# Reshaping a nanobody against a tryptophan-centred site on a virion structural protein

A tryptophan is the most distinctive feature of this site. It sits in a loop of the target, a virion structural protein, between an aspartate and an arginine, so a broad aromatic surface lies right beside charge of both signs. The binder is a nanobody, a single antibody domain that meets its target mainly through three loops, CDR1 to CDR3.

Target sequence: MNLATFQDAFNLLCGKLIGEGIHRKVFECRVRSDLVVKVEPEEDWRYFANVLEMRFWNDHEHYKKVADWLAPCEYLSPDGRILLQRRAAPITDRSMLPEQVPAFLSDLKPENFGLLDGRLVCLDYAMTIPNPATRLKKADWC

Starting nanobody: QVQLVESGGGLVQAGGSLRLSCAASGSTISDDVVGWYRQAPGKQRELVAAISSTGRTGYADSVKGRFTLSRDNAKNTVYLQMNSLKPEDTAVYYCNVFTKGDYWGQGTQVTVSS

Folding the sequences together gives this model.
Amino acid sequence: MNLATFQDAFNLLCGKLIGEGIHRKVFECRVRSDLVVKVEPEEDWRYFANVLEMRFWNDHEHYKKVADWLAPCEYLSPDGRILLQRRAAPITDRSMLPEQVPAFLSDLKPENFGLLDGRLVCLDYAMTIPNPATRLKKADWC
Amino acid sequence: QVQLVESGGGLVQAGGSLRLSCAASGSTISDDVVGWYRQAPGKQRELVAAISSTGRTGYADSVKGRFTLSRDNAKNTVYLQMNSLKPEDTAVYYCNVFTKGDYWGQGTQVTVSS
Repeated sequence: MNLATFQDAFNLLCGKLIGEGIHRKVFECRVRSDLVVKVEPEEDWRYFANVLEMRFWNDHEHYKKVADWLAPCEYLSPDGRILLQRRAAPITDRSMLPEQVPAFLSDLKPENFGLLDGRLVCLDYAMTIPNPATRLKKADWC
Repeated sequence: QVQLVESGGGLVQAGGSLRLSCAASGSTISDDVVGWYRQAPGKQRELVAAISSTGRTGYADSVKGRFTLSRDNAKNTVYLQMNSLKPEDTAVYYCNVFTKGDYWGQGTQVTVSS
């Protein structure tokens, strides 16, 4: 299968639509059930979201104080429109939410988080401040 | 290992234009997403424009319609055409290859006087 074009990658990878926001649509990954596929529109300033998220992951993947709070990114397509990220389980009980989080996590909506390998992880960190502050702060969950 | 050299900055009056260049050596960047960032004194570095390997472009709202990205793969170079410049565009401008994010050049200073 040639994945050089967006349409080929979309047809191969995208299963059921499971989420949609301002920046991206999120699909189940057809070839890996432990991944989600984040898809950006063709032309928009929102084009940056996949690139920014992959960049943040790449910059911090070896720094556990940041990386342990993130759903890992695994692939970014050459045109930036397709991002593969580890799939986390939804938060079904607010008691799963920690009382403290690192300061760099500023948009504390439970739908932006999930459970992965026993950890609470952020699912959408495309707009996170560069140079993340890791001191723990009291979490004000929405 | 890629090396990136930004050039084309300078002092310009508001309403003017500059064309920045990002020349890469040591590795071909034609297959990568390249972004232009800027950092004003006391501010965080922000992404202002990006161009994909297929030539698709994206721009921050603050520069959309005024800045235009292009690439010349034969020269291994990406260009940022900046028109209708404003004092708020004053910053050091950097390019970066997203899949090789540890490499930042010295940047090129753009100063827009009112």

Residues are numbered sequentially along each chain, not by an antibody scheme. The tryptophan is target Trp45. Around it lie a greasy patch (Val51, Leu76, Pro78), a helix carrying Arg55, Asn58 and Asp59, and loops containing Glu42, Asp79 and Arg81. All structures and binding outcomes described here are computed from predicted models; nothing has been measured.

## V33I + G101Q + D102E

The first design changes Val33 in CDR1 and Gly101 and Asp102 in CDR3. The starting nanobody has no reliable modelled pose, so the old residues' contacts are unknown.

Predicted affinity increases greatly, and this design becomes the incumbent. Ile33 now packs against target Val51, Leu76 and Pro78. The Gln101 side chain hydrogen-bonds to the backbone of Asn58 and packs against it, while Glu102 makes only slight contact with Arg55. Isoleucine's extra bulk probably suits the greasy patch, but the three mutations arrive together and their shares cannot be separated.

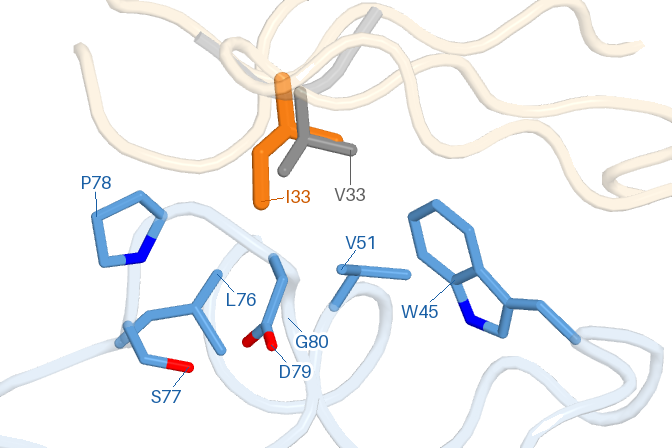
V33I, with the old side chain in gray, the new one in orange and target residues, including Val51, Leu76 and Pro78, in blue. Throughout, dashed lines are the polar contacts of just the one model drawn; the description keeps to bonds found in a majority of the models.

## S52H + F98N + K100D

In the incumbent, Ser52 of CDR2 packs against target Trp45 and Asp79. In CDR3, Phe98 packs on Val51 and Arg55 while its backbone hydrogen-bonds to Asn58, and the backbone of Lys100 hydrogen-bonds to Arg55. This design replaces all three residues.

The combination is predicted to diminish binding severely, so the incumbent stays. The model no longer settles on a trustworthy pose, which leaves no new contacts to explain the loss or to single out one mutation.

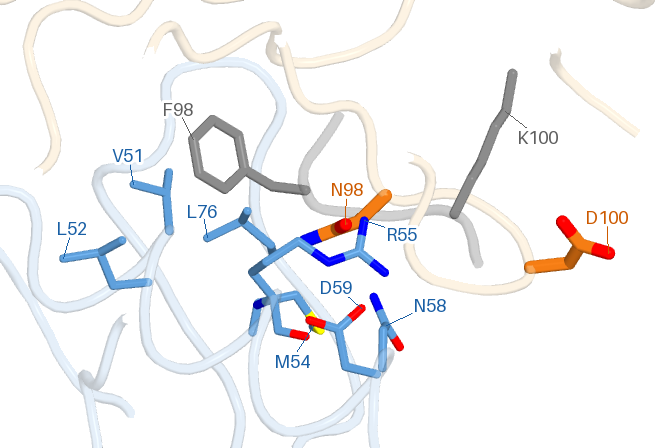
F98N and K100D, laid onto the earlier design's pose, near target Val51, Arg55 and Asn58.

## S52A + F98N

Here F98N returns with a different partner, alanine at position 52. The residues being replaced are the same Ser52, against Trp45 and Asp79, and Phe98, against Val51 and Arg55.

This time the change is expected to enhance affinity plainly, and the design becomes the incumbent. Ala52 keeps the packing on Trp45 and Asp79. Asn98 packs on Val51 and Leu76, giving up the contact with Arg55 and the backbone bond to Asn58. Elsewhere, binder Gln44 gains packing on Ile129 and Pro130, and binder Arg56 on Glu42. A small side chain at 52 seems enough to hold its contacts, though the pair is not separated.

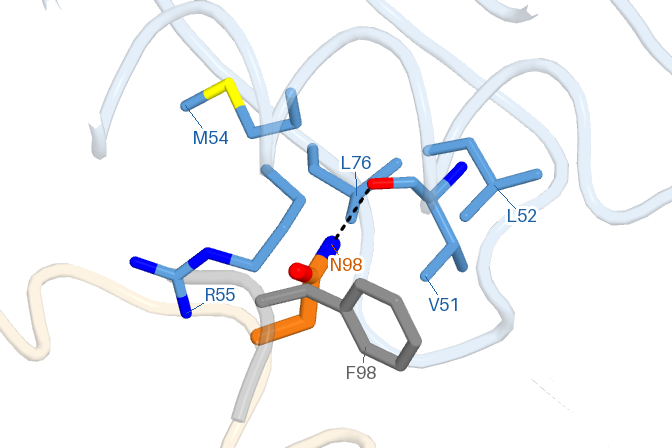
F98N beside target Val51, Arg55 and Leu76.

## R56M + Y59F

Both mutations are in CDR2. The Arg56 side chain hydrogen-bonds to the backbones of target Pro41, Glu42 and Asp79 and packs on Glu42, Trp45 and Arg81. Tyr59 pairs with Trp45, backbone to backbone.

Binding is predicted to fall sharply; the incumbent is unchanged. No dependable pose remains. Methionine cannot replace arginine's side-chain hydrogen bonds, a likely reason for the loss, although Y59F was changed at the same time.

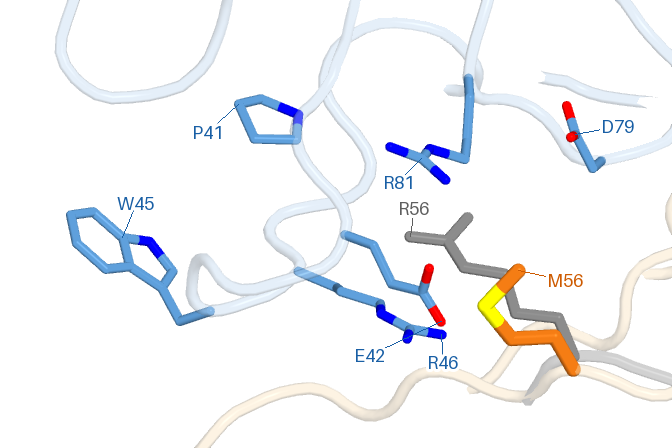
R56M near target Pro41, Glu42, Trp45, Asp79 and Arg81.

## A52F

This single mutation puts a large aromatic ring where Ala52 packs on target Trp45 and Asp79.

Predicted affinity decreases heavily, and Ala52 is retained. Phe52 actually touches more of the target: Trp45, Val51, Pro78, Asp79 and Gly80. But Ala50 loses its packing on Trp45, and Tyr59 loses its backbone bond to the same residue. The ring is probably too large for this position, gaining its own contacts at its neighbours' expense.

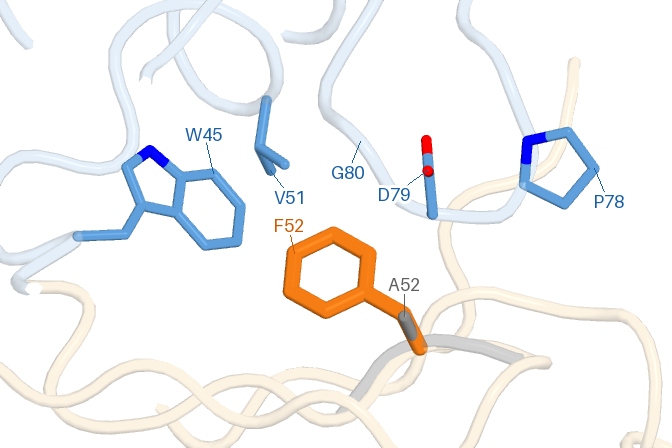
A52F against target Trp45, Val51, Pro78, Asp79 and Gly80.

## S53K + Y59W + N98L

Ser53 makes slight contact with target Pro78, Tyr59 holds its backbone pairing with Trp45, and Asn98 packs on Val51 and Leu76. All three change here.

The design is expected to reduce affinity by a wide margin, and the incumbent stands. Lys53 packs on Pro78, Trp59 keeps the backbone pairing, and Leu98 touches only Val51. Arg56 shifts too, losing its bond to the backbone of Pro41 and its packing on Glu42 while gaining a bond to the backbone of Glu43. Gln44 no longer packs on Ile129, while Thr54 now packs on Asp79. These mixed changes do not clearly explain so large a drop.

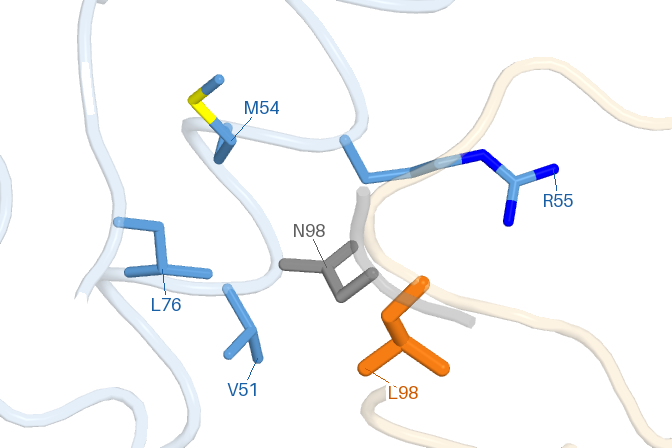
N98L near target Val51, Arg55 and Leu76.

## S53Q + G58D + Y59W

Y59W appears again, now with S53Q and G58D. Ser53 lightly meets target Pro78, Gly58 lightly meets Trp45 and Phe48, and Tyr59 pairs with the backbone of Trp45.

Once more, binding is predicted to drop far below the incumbent, which is kept. With no credible pose, the contacts offer no explanation. Aspartate does add both bulk and charge where glycine had neither, which may be a poor fit, but the three mutations cannot be told apart.

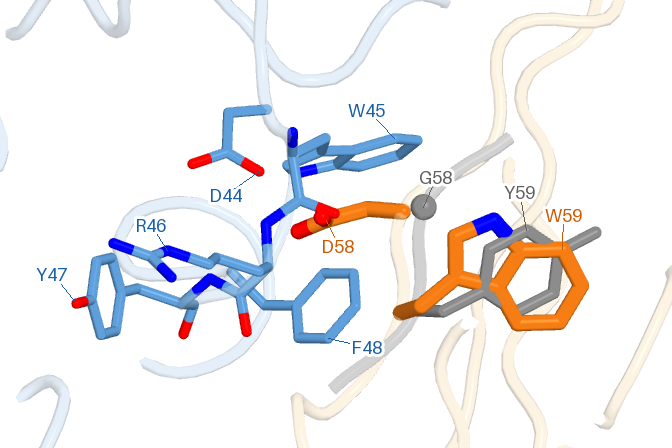
G58D and Y59W, laid onto the earlier design's pose, near target Trp45, Arg46 and Phe48.

## I33F

Ile33 packs on target Val51, Leu76 and Pro78. This design changes only that residue, to phenylalanine.

The swap is predicted to diminish binding strongly and is not carried forward. Phe33 keeps the old contacts and adds Trp45, Asp79 and Gly80. Thr54 also gains packing on Asp79, and Asn98 on Arg55. In exchange, Gln44 leaves Pro130, Arg56 leaves Glu42, and the backbone of Thr99 loses its hydrogen bond to Asn58. As at position 52, the larger ring probably disturbs the surrounding fit.

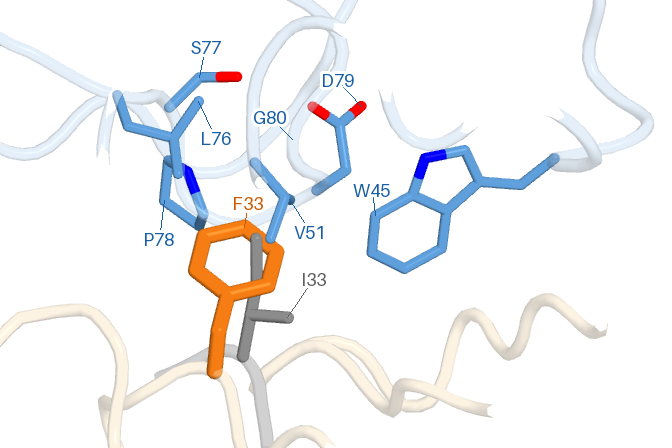
I33F against target Trp45, Val51, Leu76, Pro78, Asp79 and Gly80.

## S53A + Y59F + N98M

Three familiar positions change: Ser53, lightly against target Pro78; Tyr59, paired with the backbone of Trp45; and Asn98, packed on Val51 and Leu76.

Predicted affinity is essentially unchanged, so the incumbent stays. Ala53 pairs with Pro78 backbone to backbone, Phe59 retains the pairing with Trp45, and Met98 packs on Val51 alone. Thr54 gains Pro78 and Asp79, whereas Ile33 loses Pro78 and Gln44 loses Ile129 and Pro130. Gains and losses may roughly cancel. The tyrosine hydroxyl looks dispensable, since the modelled bond at 59 runs through the backbone.

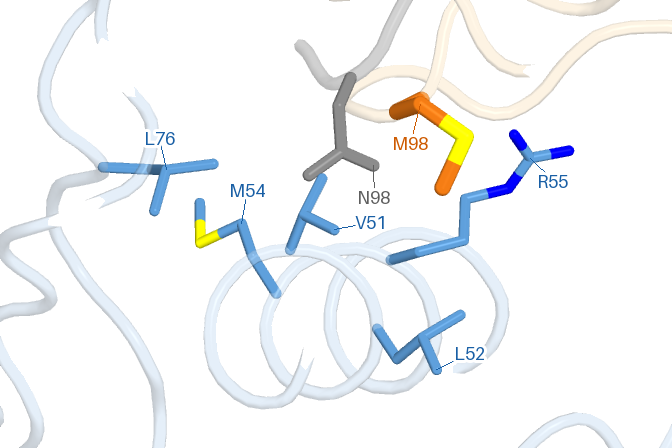
N98M near target Val51, Arg55 and Leu76.

## R56Y

Arg56 is tested alone. Its side chain bonds to the backbones of target Pro41, Glu42 and Asp79 and packs on Glu42, Trp45 and Arg81; tyrosine takes its place.

Affinity is expected to fall steeply, and Arg56 remains. The model finds no pose worth trusting. Tyrosine can pack and form a hydrogen bond, but it probably cannot match the several bonds arginine makes at once.

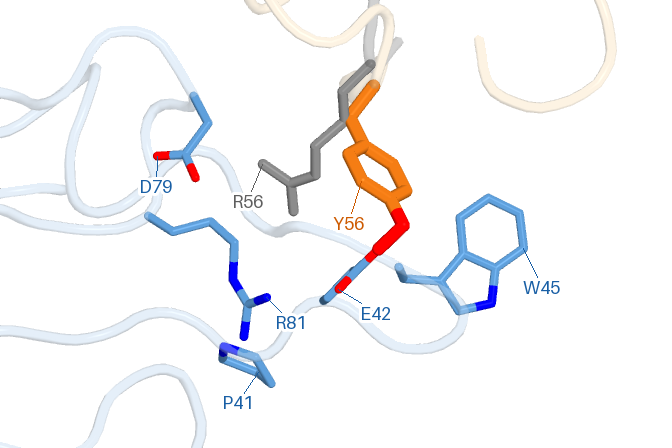
R56Y near target Pro41, Glu42, Trp45, Asp79 and Arg81.

## E102D

Glu102 in CDR3 has no lasting contact with the target. This mutation shortens it by one carbon and keeps the negative charge, restoring the residue found in the starting nanobody.

The change is predicted to boost binding plainly, and the design becomes the incumbent. Asp102 forms a salt bridge with target Arg55, despite lying near the like-charged Asp59. Binder Arg45 also gains packing on Pro130, while Arg56 loses its bond to the backbone of Pro41. The shorter acid probably places its charge better for pairing with Arg55.

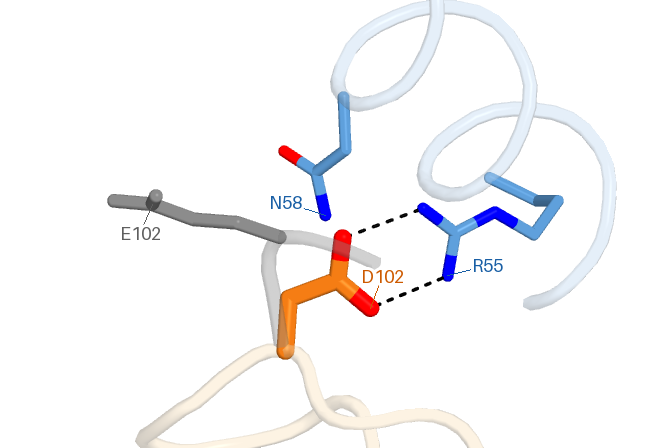
E102D, with the old binder laid onto the new pose, near target Arg55 and Asn58.

## I33V + I51P + N98D

In the new incumbent, Ile33 still packs on target Val51, Leu76 and Pro78, Ile51 slightly touches Trp45, and the Asn98 side chain now hydrogen-bonds to Asn58. All three are replaced.

A large loss of binding is predicted, leaving the incumbent in place. No reliable pose survives to show why. Proline's rigidity may disturb CDR2, but the other two mutations could contribute as well.

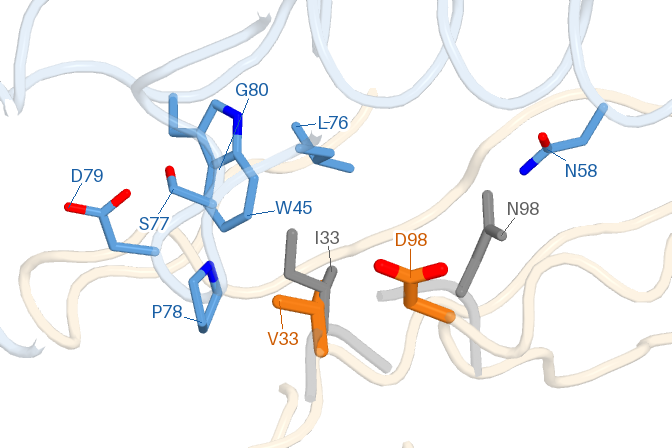
I33V and N98D, laid onto the earlier design's pose, near target Asn58, Leu76 and Pro78.

## S53T + R56L + T99S

Ser53 is now well engaged: it pairs with target Pro78 backbone to backbone, its side chain bonds to that residue's backbone, and it packs there too. The Arg56 side chain bonds to the backbones of Glu42 and Asp79 and packs on Trp45 and Arg81. Thr99 has no lasting contact.

Changing all three is expected to reduce affinity drastically; the incumbent holds. Again the pose is lost. Leucine cannot make arginine's side-chain hydrogen bonds, a plausible cause, though not an isolated one.

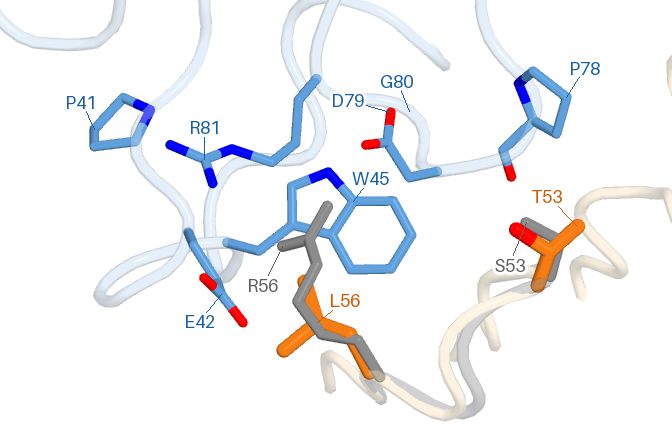
R56L and S53T near target Glu42, Trp45, Pro78, Asp79 and Arg81.

## I51Q + S53M + Y59I

Ile51 lightly touches target Trp45, Ser53 makes its full set of contacts with Pro78, and Tyr59 pairs with the backbone of Trp45.

This design is predicted to bind much more weakly, and none of its mutations is kept. Gln51 still touches Trp45 lightly, but Met53 barely reaches Pro78, and Ile59 swaps the backbone pairing for slight contact with Phe48. The salt bridge between binder Lys64 and target Asp44 also disappears. Methionine's inability to hydrogen-bond through its side chain may be part of the reason.

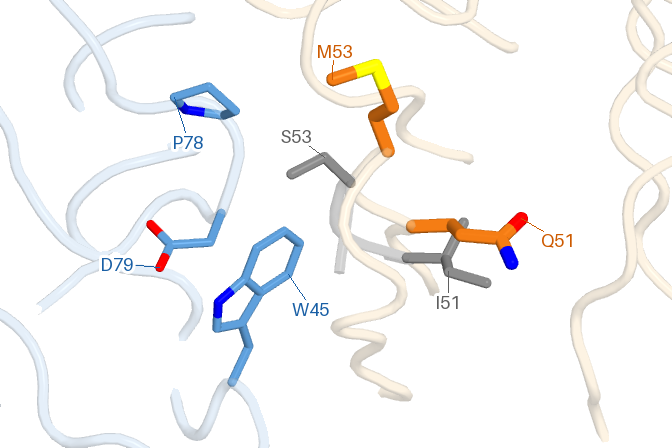
S53M and I51Q near target Trp45, Pro78 and Asp79.

## D32E + R56K

Asp32 in CDR1 lightly touches target Pro78. Arg56 bonds to the backbones of Glu42 and Asp79 and packs on Trp45 and Arg81. Both mutations preserve charge.

Even so, predicted affinity decreases markedly, and the incumbent is retained. Glu32 has no lasting contact. Lys56 keeps only the bond to the backbone of Glu42, and Tyr59 loses its pairing with Trp45. Positive charge alone is probably not enough at 56, where arginine can form more hydrogen bonds, although D32E came along too.

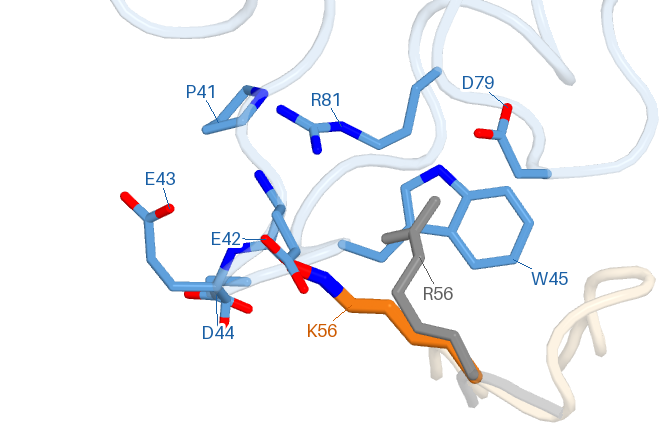
R56K near target Glu42, Trp45, Asp79 and Arg81.

## The best design

The overall best is the design made by E102D. Relative to the start it carries V33I, S52A, F98N and G101Q, with Asp102 back in place, and its predicted binding is far stronger.

Final nanobody: QVQLVESGGGLVQAGGSLRLSCAASGSTISDDIVGWYRQAPGKQRELVAAIASTGRTGYADSVKGRFTLSRDNAKNTVYLQMNSLKPEDTAVYYCNVNTKQDYWGQGTQVTVSS

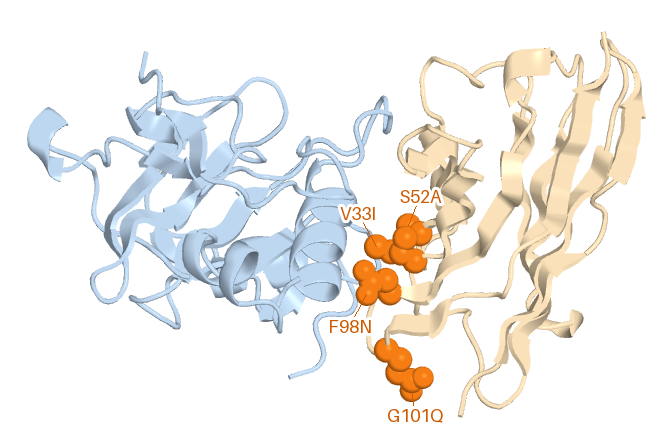
The whole final complex, with the target in pale blue, the binder in pale orange and the side chains that differ from the start as orange spheres.

## What this target wants from a binder

The predictions favor arginine at 56, where it reaches the backbones of Glu42 and Asp79 while packing on Trp45 and Arg81. Tyrosine alone fails there, and methionine, leucine and lysine fail in company.

Position 33 wants a medium-sized greasy side chain against Val51, Leu76 and Pro78. Isoleucine serves well and phenylalanine is too much; valine is less certain, having been tested only in combinations. Position 52 favors something small beside Trp45, and alanine clearly beats phenylalanine.

At 102, aspartate is favored over glutamate for pairing with Arg55. Asparagine at 98 works in the best design, bonding to Asn58, but its own contribution is not isolated. Serine at 53 makes good use of Pro78; alanine appears tolerable, while larger replacements appear only in failing combinations. At 59, the backbone pairing with Trp45 seems to matter more than the tyrosine hydroxyl.

The main thing to avoid is bulk for its own sake. Phenylalanine at 33 or 52 touches more of the target yet is predicted to bind far worse, so the fit of the whole interface counts for more than the reach of one side chain.